# Tuning a minibinder against a bacterial DNA-binding protein

The surface this binder covers on its target, a bacterial DNA-binding protein, consists of two helical stretches and a long loop. It mixes acidic and hydrophobic side chains, with a glycine pair in the loop. The 89-residue minibinder meets it with its second and third helices.

Target sequence: MQVTVDAICKEFDIRPEEVFAFMDEQNIQLGGDFMHDIAIDLPDFRKFVEFRRRMLREQISRAETDLEQLDSRARAFLEQQKNSRFQDFE

Starting binder: MKQIEEILEILRRGNPSRAEAFKIYWLLYHALIELEERIERGDKRAAEIAPEVVEVAKIAFIVINENLSEERKRELLEEIAYRLERVVS

Here is the predicted structure of the unmutated complex.
């Protein structure tokens, strides 16, 4: 059983680049003849699900860090904007 | 064709990764599906360019499936860009 890149992108609402990055990381080769759709077999699709799970966990971790630091970064940003206005007087 | 323009954008950035080479082939595959549908409806421009797009897709397939030197890979990708620019001219 094989699943196409198009079907994966439609189901998971992702860009094909994410599937191609997975295929590159796993060193997946296209076998067979020219002029067929890019597809992966069931074992490789299961690996893609684990790859996607890892990427989503990393996104969640980054978002949690950003949320924790939001007020601090907002204050630093405003201080930098004040300093930029004074630099304009040169 | 938007697929061809997107491929040219990728190639203009230079030194595409293997993942980007997969994308180039994928875009060519979908461009050929669209060209076949247009040919069935009598589009003469599609019939004119489709054979060249087929030859370009063969080159892209070689890039993603063969163990090529970096110099040979670059030569083939440059050939893809050259031929596709003529298609859209």
């Amino acid at each position: 059983m094989q699943v196409t890149v198009d079907a994966i992108c439609k189901e998971f609402d992702i860009r094909p680049e994410e599937v191609f990055a997975f295929m590159d990381e796993q060193n997946i080769q296209l076998g067979g003849d020219f002029m067929h759709d890019i597809a992966i077999d069931l074992p490789d699709f299961r690996k893609f699900v684990e790859f996607r799970r890892r990427m989503l966990r990393e996104q969640i971790s980054r978002a949690e860090t950003d949320l924790e630091q939001l007020d601090s970064r907002a204050r630093a940003f405003l201080e930098q904007q004040k300093n930029s206005r004074f630099q304009d007087f040169e | 064709m938007k697929q061809i323009e997107e491929i040219l954008e990728i190639l203009r950035r230079g030194n595409p990764s293997r993942a980007e080479a997969f994308k180039i082939y994928w875009l060519l595959y979908h461009a050929l599906i669209e060209l076949e549908e247009r040919i069935e409806r009598g589009d003469k421009r599609a019939a004119e360019i489709a054979p060249e797009v087929v030859e370009v897709a063969k080159i892209a397939f070689i890039v993603i499936n063969e163990n090529l030197s970096e110099e040979r890979k670059r030569e083939l990708l440059e050939e893809i860009a050259y031929r596709l620019e003529r298609v859209v001219s």

Every structure and binding effect described here is computed, not measured. Each mutant is built on, and compared with, the best design so far, called the parent. Substitutions are always in the binder, and target residues are marked as such.

## K23F and Y25Q

Between the parent and the K23F/Y25Q mutant, neither is predicted to be the better binder. In helix 2, Phe23 gives up lysine's salt bridge to target Glu17, but escapes the like charge of target Arg15 and reaches target Pro16. Gln25 still touches target Phe34, while losing tyrosine's contact with target Ile38 and hydrogen bond to the target's Met35 backbone. Gains and losses may cancel, and the parent stays.

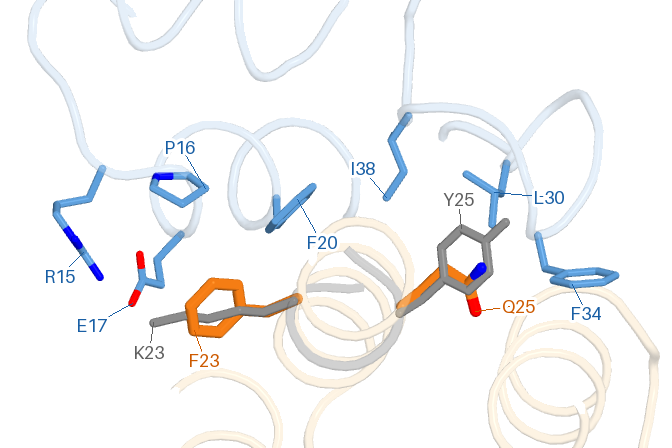
K23F and Y25Q near target Arg15, Pro16, Glu17, Phe20, Phe34 and Ile38, with old side chains in gray, new ones in orange and target residues in blue. Throughout, dashed lines are the polar contacts of just the one model drawn; the text goes by what most predictions agree on, which may be fewer bonds.

## V54F

For binding, V54F is predicted to be beneficial. Val54, in helix 3, only grazes target Phe34, whereas phenylalanine rests against both Phe34 and Met35 of the target. The added hydrophobic burial presumably outweighs the hydrogen bonds lost at binder Arg18 and Asn65. This mutant becomes the parent.

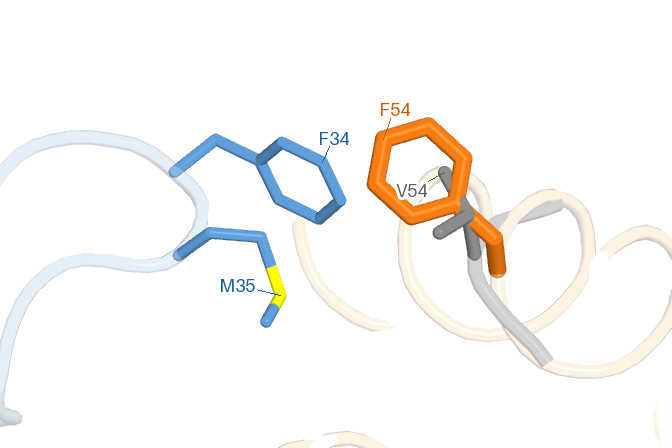
V54F beside target Phe34 and Met35.

## F22Y and L32M

Should the binder carry F22Y and L32M, its predicted affinity holds steady. Tyr22 stays against target Phe20 and Met23, reaches target Ile38 and hydrogen-bonds to the target's Ile28 backbone. Met32 touches target Met35, as leucine does. The extra contacts bring no clear gain, and neither substitution is kept.

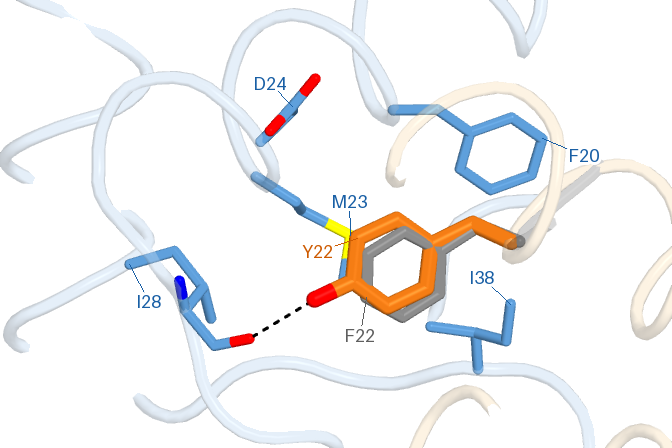
F22Y among target Phe20, Met23, Ile28 and Ile38.

## H30K and F61K

With H30K and F61K, modelled binding comes out stronger than the parent's. In helix 2, Lys30 turns histidine's hydrogen bond with target Asp6 into a salt bridge. In helix 3, Phe61 lies against target Asp33 and Phe34, while Lys61 instead runs along target Leu30 and hydrogen-bonds to the target's Gly32 backbone. Lysine plausibly suits this loop because it has a greasy stem and a tip that can donate to carbonyls. This comparison cannot divide the credit, and both carry forward.

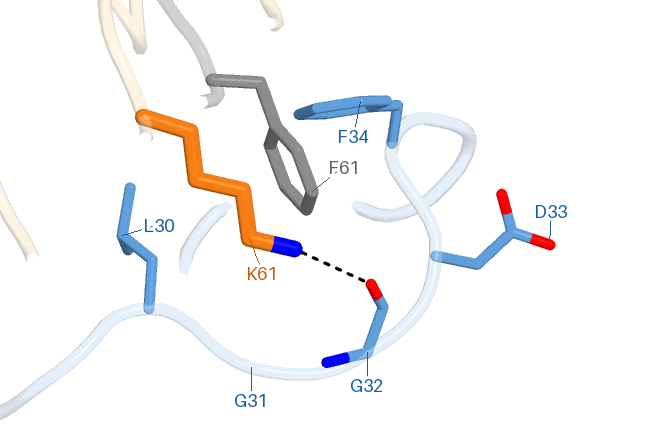
F61K at the target loop from Leu30 to Phe34.

## F22Y and W26E

Of the parent and the F22Y/W26E mutant, the parent is by far the better predicted binder. The mutant has no reliable docked arrangement, so its contacts are unknown. In the parent, Trp26 of helix 2 covers target Pro16, Phe20 and Ile38, a hydrophobic patch ill suited to a carboxylate. Since Tyr22 is tolerated alongside L32M, W26E is the likelier cause.

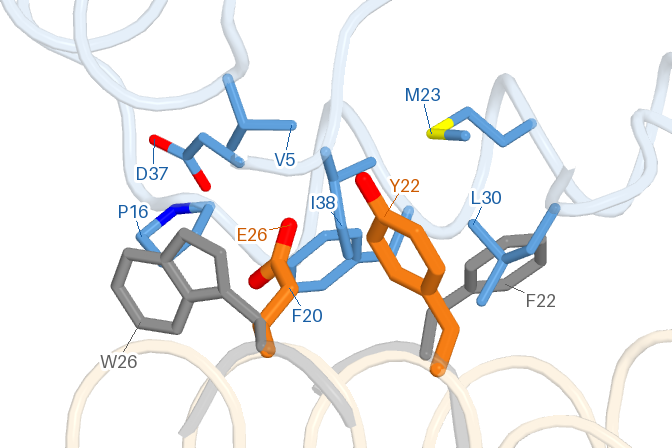
F22Y and W26E laid onto the parent's pose, near target Pro16, Phe20, Met23, Leu30 and Ile38.

## F22V and K61L

The pair F22V and K61L is predicted to be highly detrimental. Phe22 spans target Phe20, Met23 and Leu30, but the short valine reaches only Phe20. Leu61 still touches target Leu30 but cannot hydrogen-bond to the target's Gly32 backbone. Either loss could explain the drop.

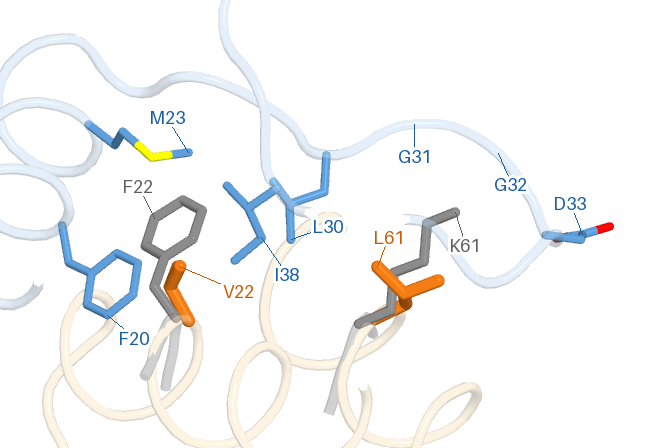
F22V and K61L near target Phe20, Met23, Leu30 and Gly32.

## Y29Q

If the binder carries Y29Q, its computed affinity falls sharply. Tyr29, in helix 2, lies across target Met35, His36 and Asp37. Glutamine instead touches target Phe34 and hydrogen-bonds to the backbone of target Phe34 and His36. Those bonds apparently cannot replace the ring's broad contact.

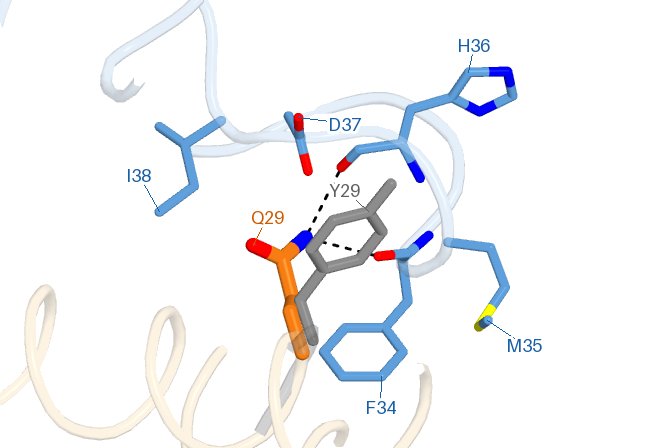
Y29Q against target Phe34, Met35, His36 and Asp37.

## F22L

With F22L, predicted binding is about equal to the parent's. Leucine meets target Phe20, Met23 and Leu30 just as phenylalanine does, suggesting that hydrophobic reach matters more here than aromaticity. The parent keeps Phe22.

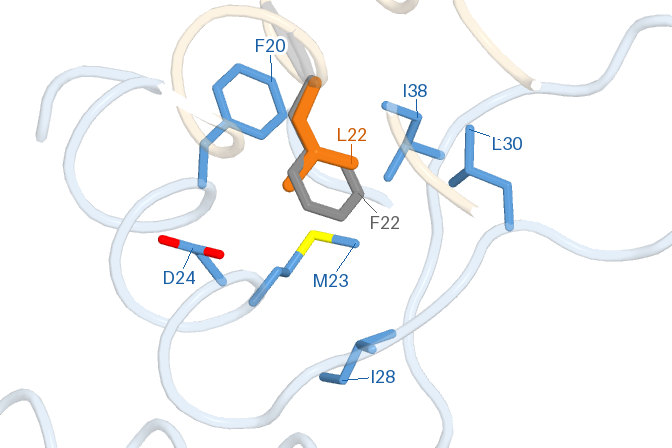
F22L among target Phe20, Met23 and Leu30.

## K30H and A57M

The parent is expected to bind better than the K30H/A57M mutant. His30 reduces the salt bridge with target Asp6 to a hydrogen bond. In helix 3, Met57 reaches target Phe34, where alanine has no consistent contact. The lost charge pair is a plausible cause, though methionine could also contribute.

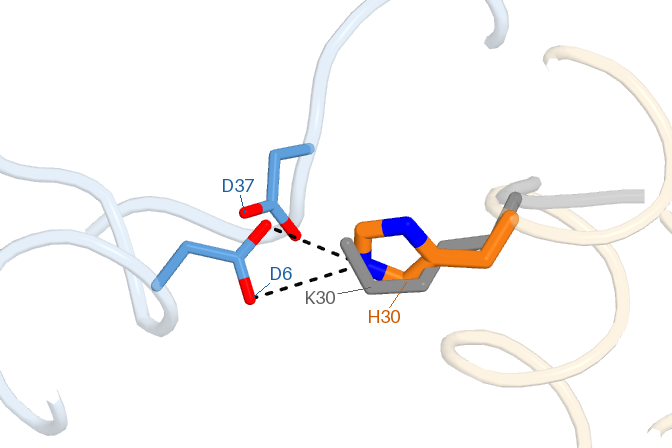
K30H near target Asp6 and Asp37.

## Y29D

In the model, Y29D is severely detrimental to binding. Aspartate loses the ring's contacts and puts a negative charge near target Asp37, while binder Lys61 loses its bond to the target's Gly32 backbone. Repulsion probably adds to the harm, but neutral glutamine also fares badly, so the missing ring is the likely common cause.

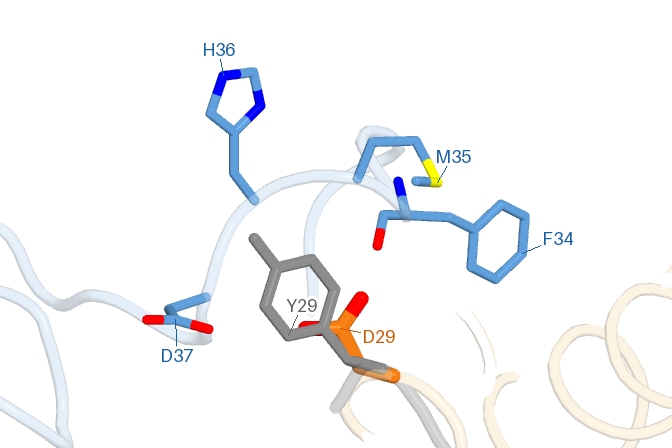
Y29D near target Met35, His36 and Asp37.

## N65L

Give the binder N65L and its predicted affinity drops steeply. Asn65, in helix 3, nestles against target Gln29 and Leu30 and is hydrogen-bonded to both. Leucine retains only nonpolar contact with target Leu30, and binder Arg18 loses its salt bridge to target Asp24. The small amide seems to help seat this edge of the interface.

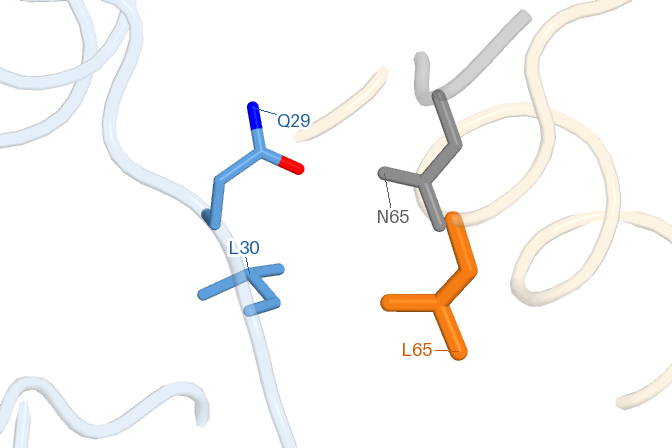
N65L beside target Gln29 and Leu30.

## L32H

With L32H, computed binding comes out stronger than the parent's. In this parent, Leu32 of helix 2 has no persistent target contact, whereas histidine sits against target Met35. Leucine and methionine also touch it in earlier designs, so any special advantage may lie in pairing a ring with methionine's polarizable side chain. This mutant becomes the parent.

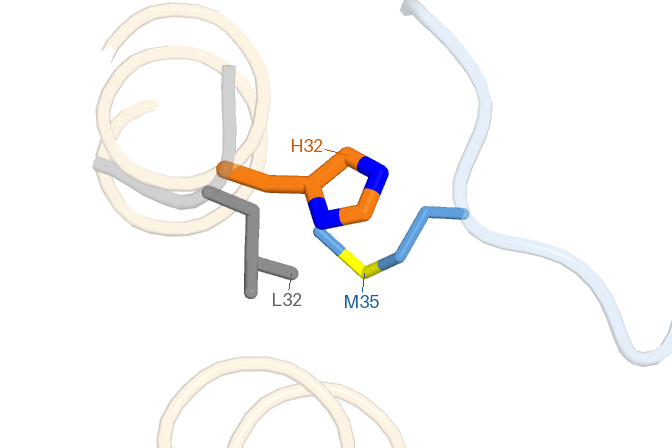
L32H beside target Met35.

## A19L and L28P

Against the A19L/L28P mutant, the parent is much the better predicted binder. Leu19 adds target Ala21 to alanine's contact with target Phe20. Position 28 only brushes the target with either residue, but proline can distort helix 2. That may be why binder Tyr25 and Lys61 lose hydrogen bonds to the target's loop backbone, although A19L is not tested alone.

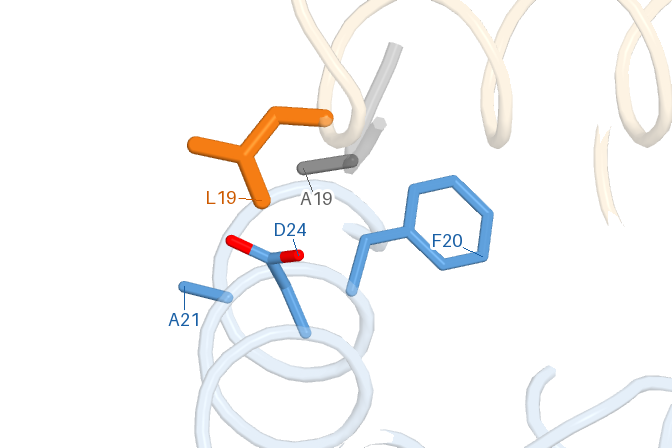
A19L near target Phe20, Ala21 and Asp24.

## K23Y

K23Y is predicted to be detrimental to binding. Tyrosine keeps contact with target Glu17 and Phe20 and adds target Pro16, but forfeits the Glu17 salt bridge. Binder Trp26 also slips away from target Asp6. The lost charge pair may matter, yet K23F loses it without net cost, alongside Y25Q in an earlier parent, so its value seems to depend on context.

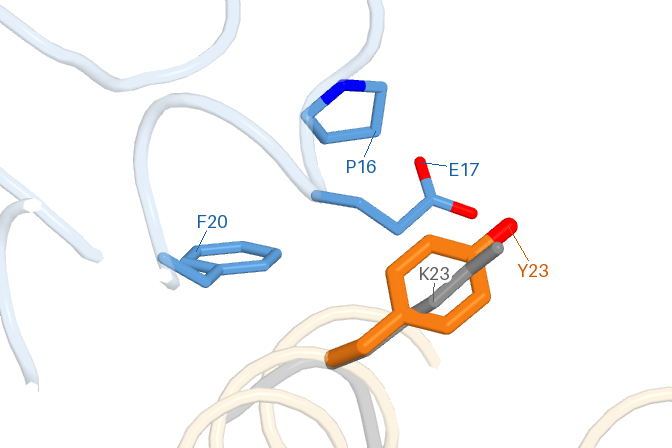
K23Y near target Pro16, Glu17 and Phe20.

## I64Y

Should the binder carry I64Y, its expected affinity falls a long way. Ile64, in helix 3, rests on target Leu30 in the parent. Tyrosine may be too bulky for that space, but the mutant yields no dependable complex to check this against.

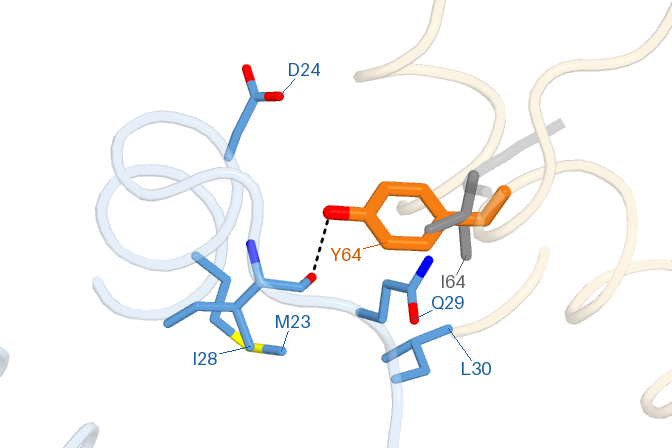
I64Y near target Met23, Ile28, Gln29 and Leu30.

## F22W and W26I

With F22W and W26I, predicted binding is far weaker than the parent's. No convincing bound structure emerges. Tryptophan might crowd the site formed by target Phe20, Met23 and Leu30, while isoleucine may be too small to stretch from target Asp6 to Ile38 as Trp26 does. The two effects cannot be separated.

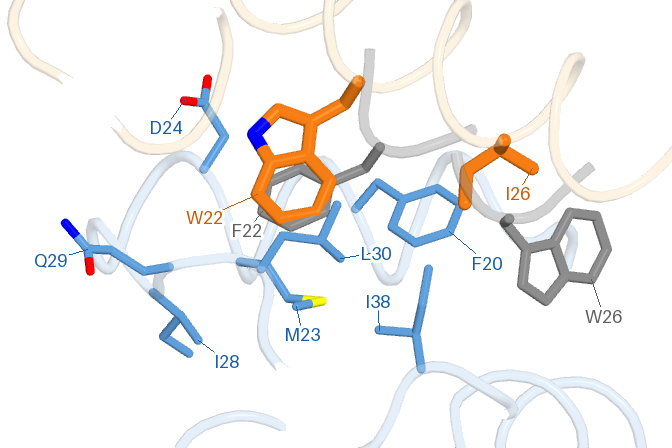
F22W and W26I near target Phe20, Met23, Leu30 and Ile38.

## K30H

Of the parent and the K30H mutant, the better modelled binder is the parent. Histidine again leaves a hydrogen bond to target Asp6 in place of the salt bridge. With no accompanying substitution, this isolates a preference for lysine, most likely for its dependable positive charge.

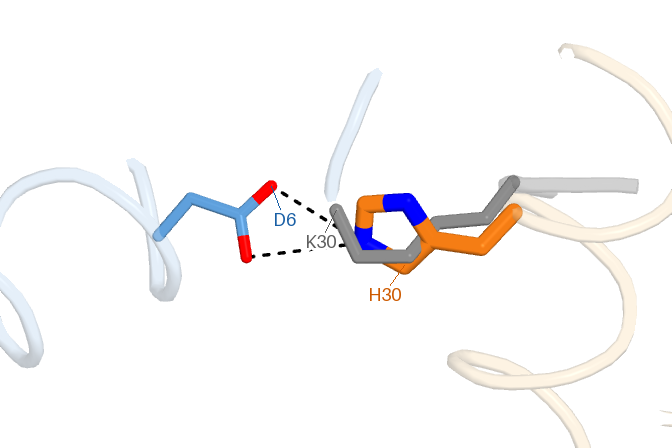
K30H beside target Asp6.

## What this target wants from a binder

The best design carries H30K, L32H, V54F and F61K, and is predicted to bind far better than the starting one, with a confidently modelled interface.

Final binder: MKQIEEILEILRRGNPSRAEAFKIYWLLYKAHIELEERIERGDKRAAEIAPEVFEVAKIAKIVINENLSEERKRELLEEIAYRLERVVS

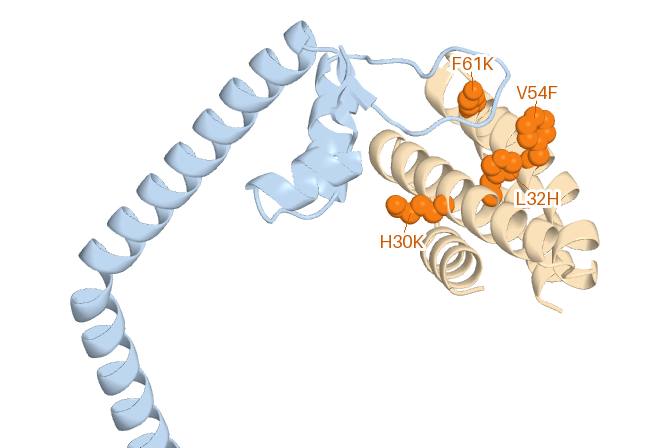
The final complex, with the target in pale blue, the binder in pale orange and side chains that differ from the start as orange spheres.

The predictions favor a hydrophobic center on helix 2. Binder position 22 takes phenylalanine or leucine, and apparently tyrosine, against target Phe20 and Met23. Trp26 covers target Pro16, Phe20 and Ile38, although it is only ever replaced alongside another substitution. Along the target's loop, they favor rings at binder positions 29, 32 and 54 around target Met35, and the compact Ile64 on target Leu30.

Around that center, the favored design matches target acids with positive charges: Lys30 with Asp6, Lys23 with Glu17 and Arg18 with Asp24. The evidence is clearest for Lys30 and untested for Arg18. Binder Tyr25, Lys61 and Asn65 supply hydrogen bonds to the target's loop backbone.

The predictions argue against swapping Tyr29 for a smaller polar or acidic residue, putting tyrosine at 23 or 64, or making position 65 greasy. Less directly, they warn against losing Trp26, shrinking position 22 to valine, removing the hydrogen-bond donor at 61 or placing proline within helix 2.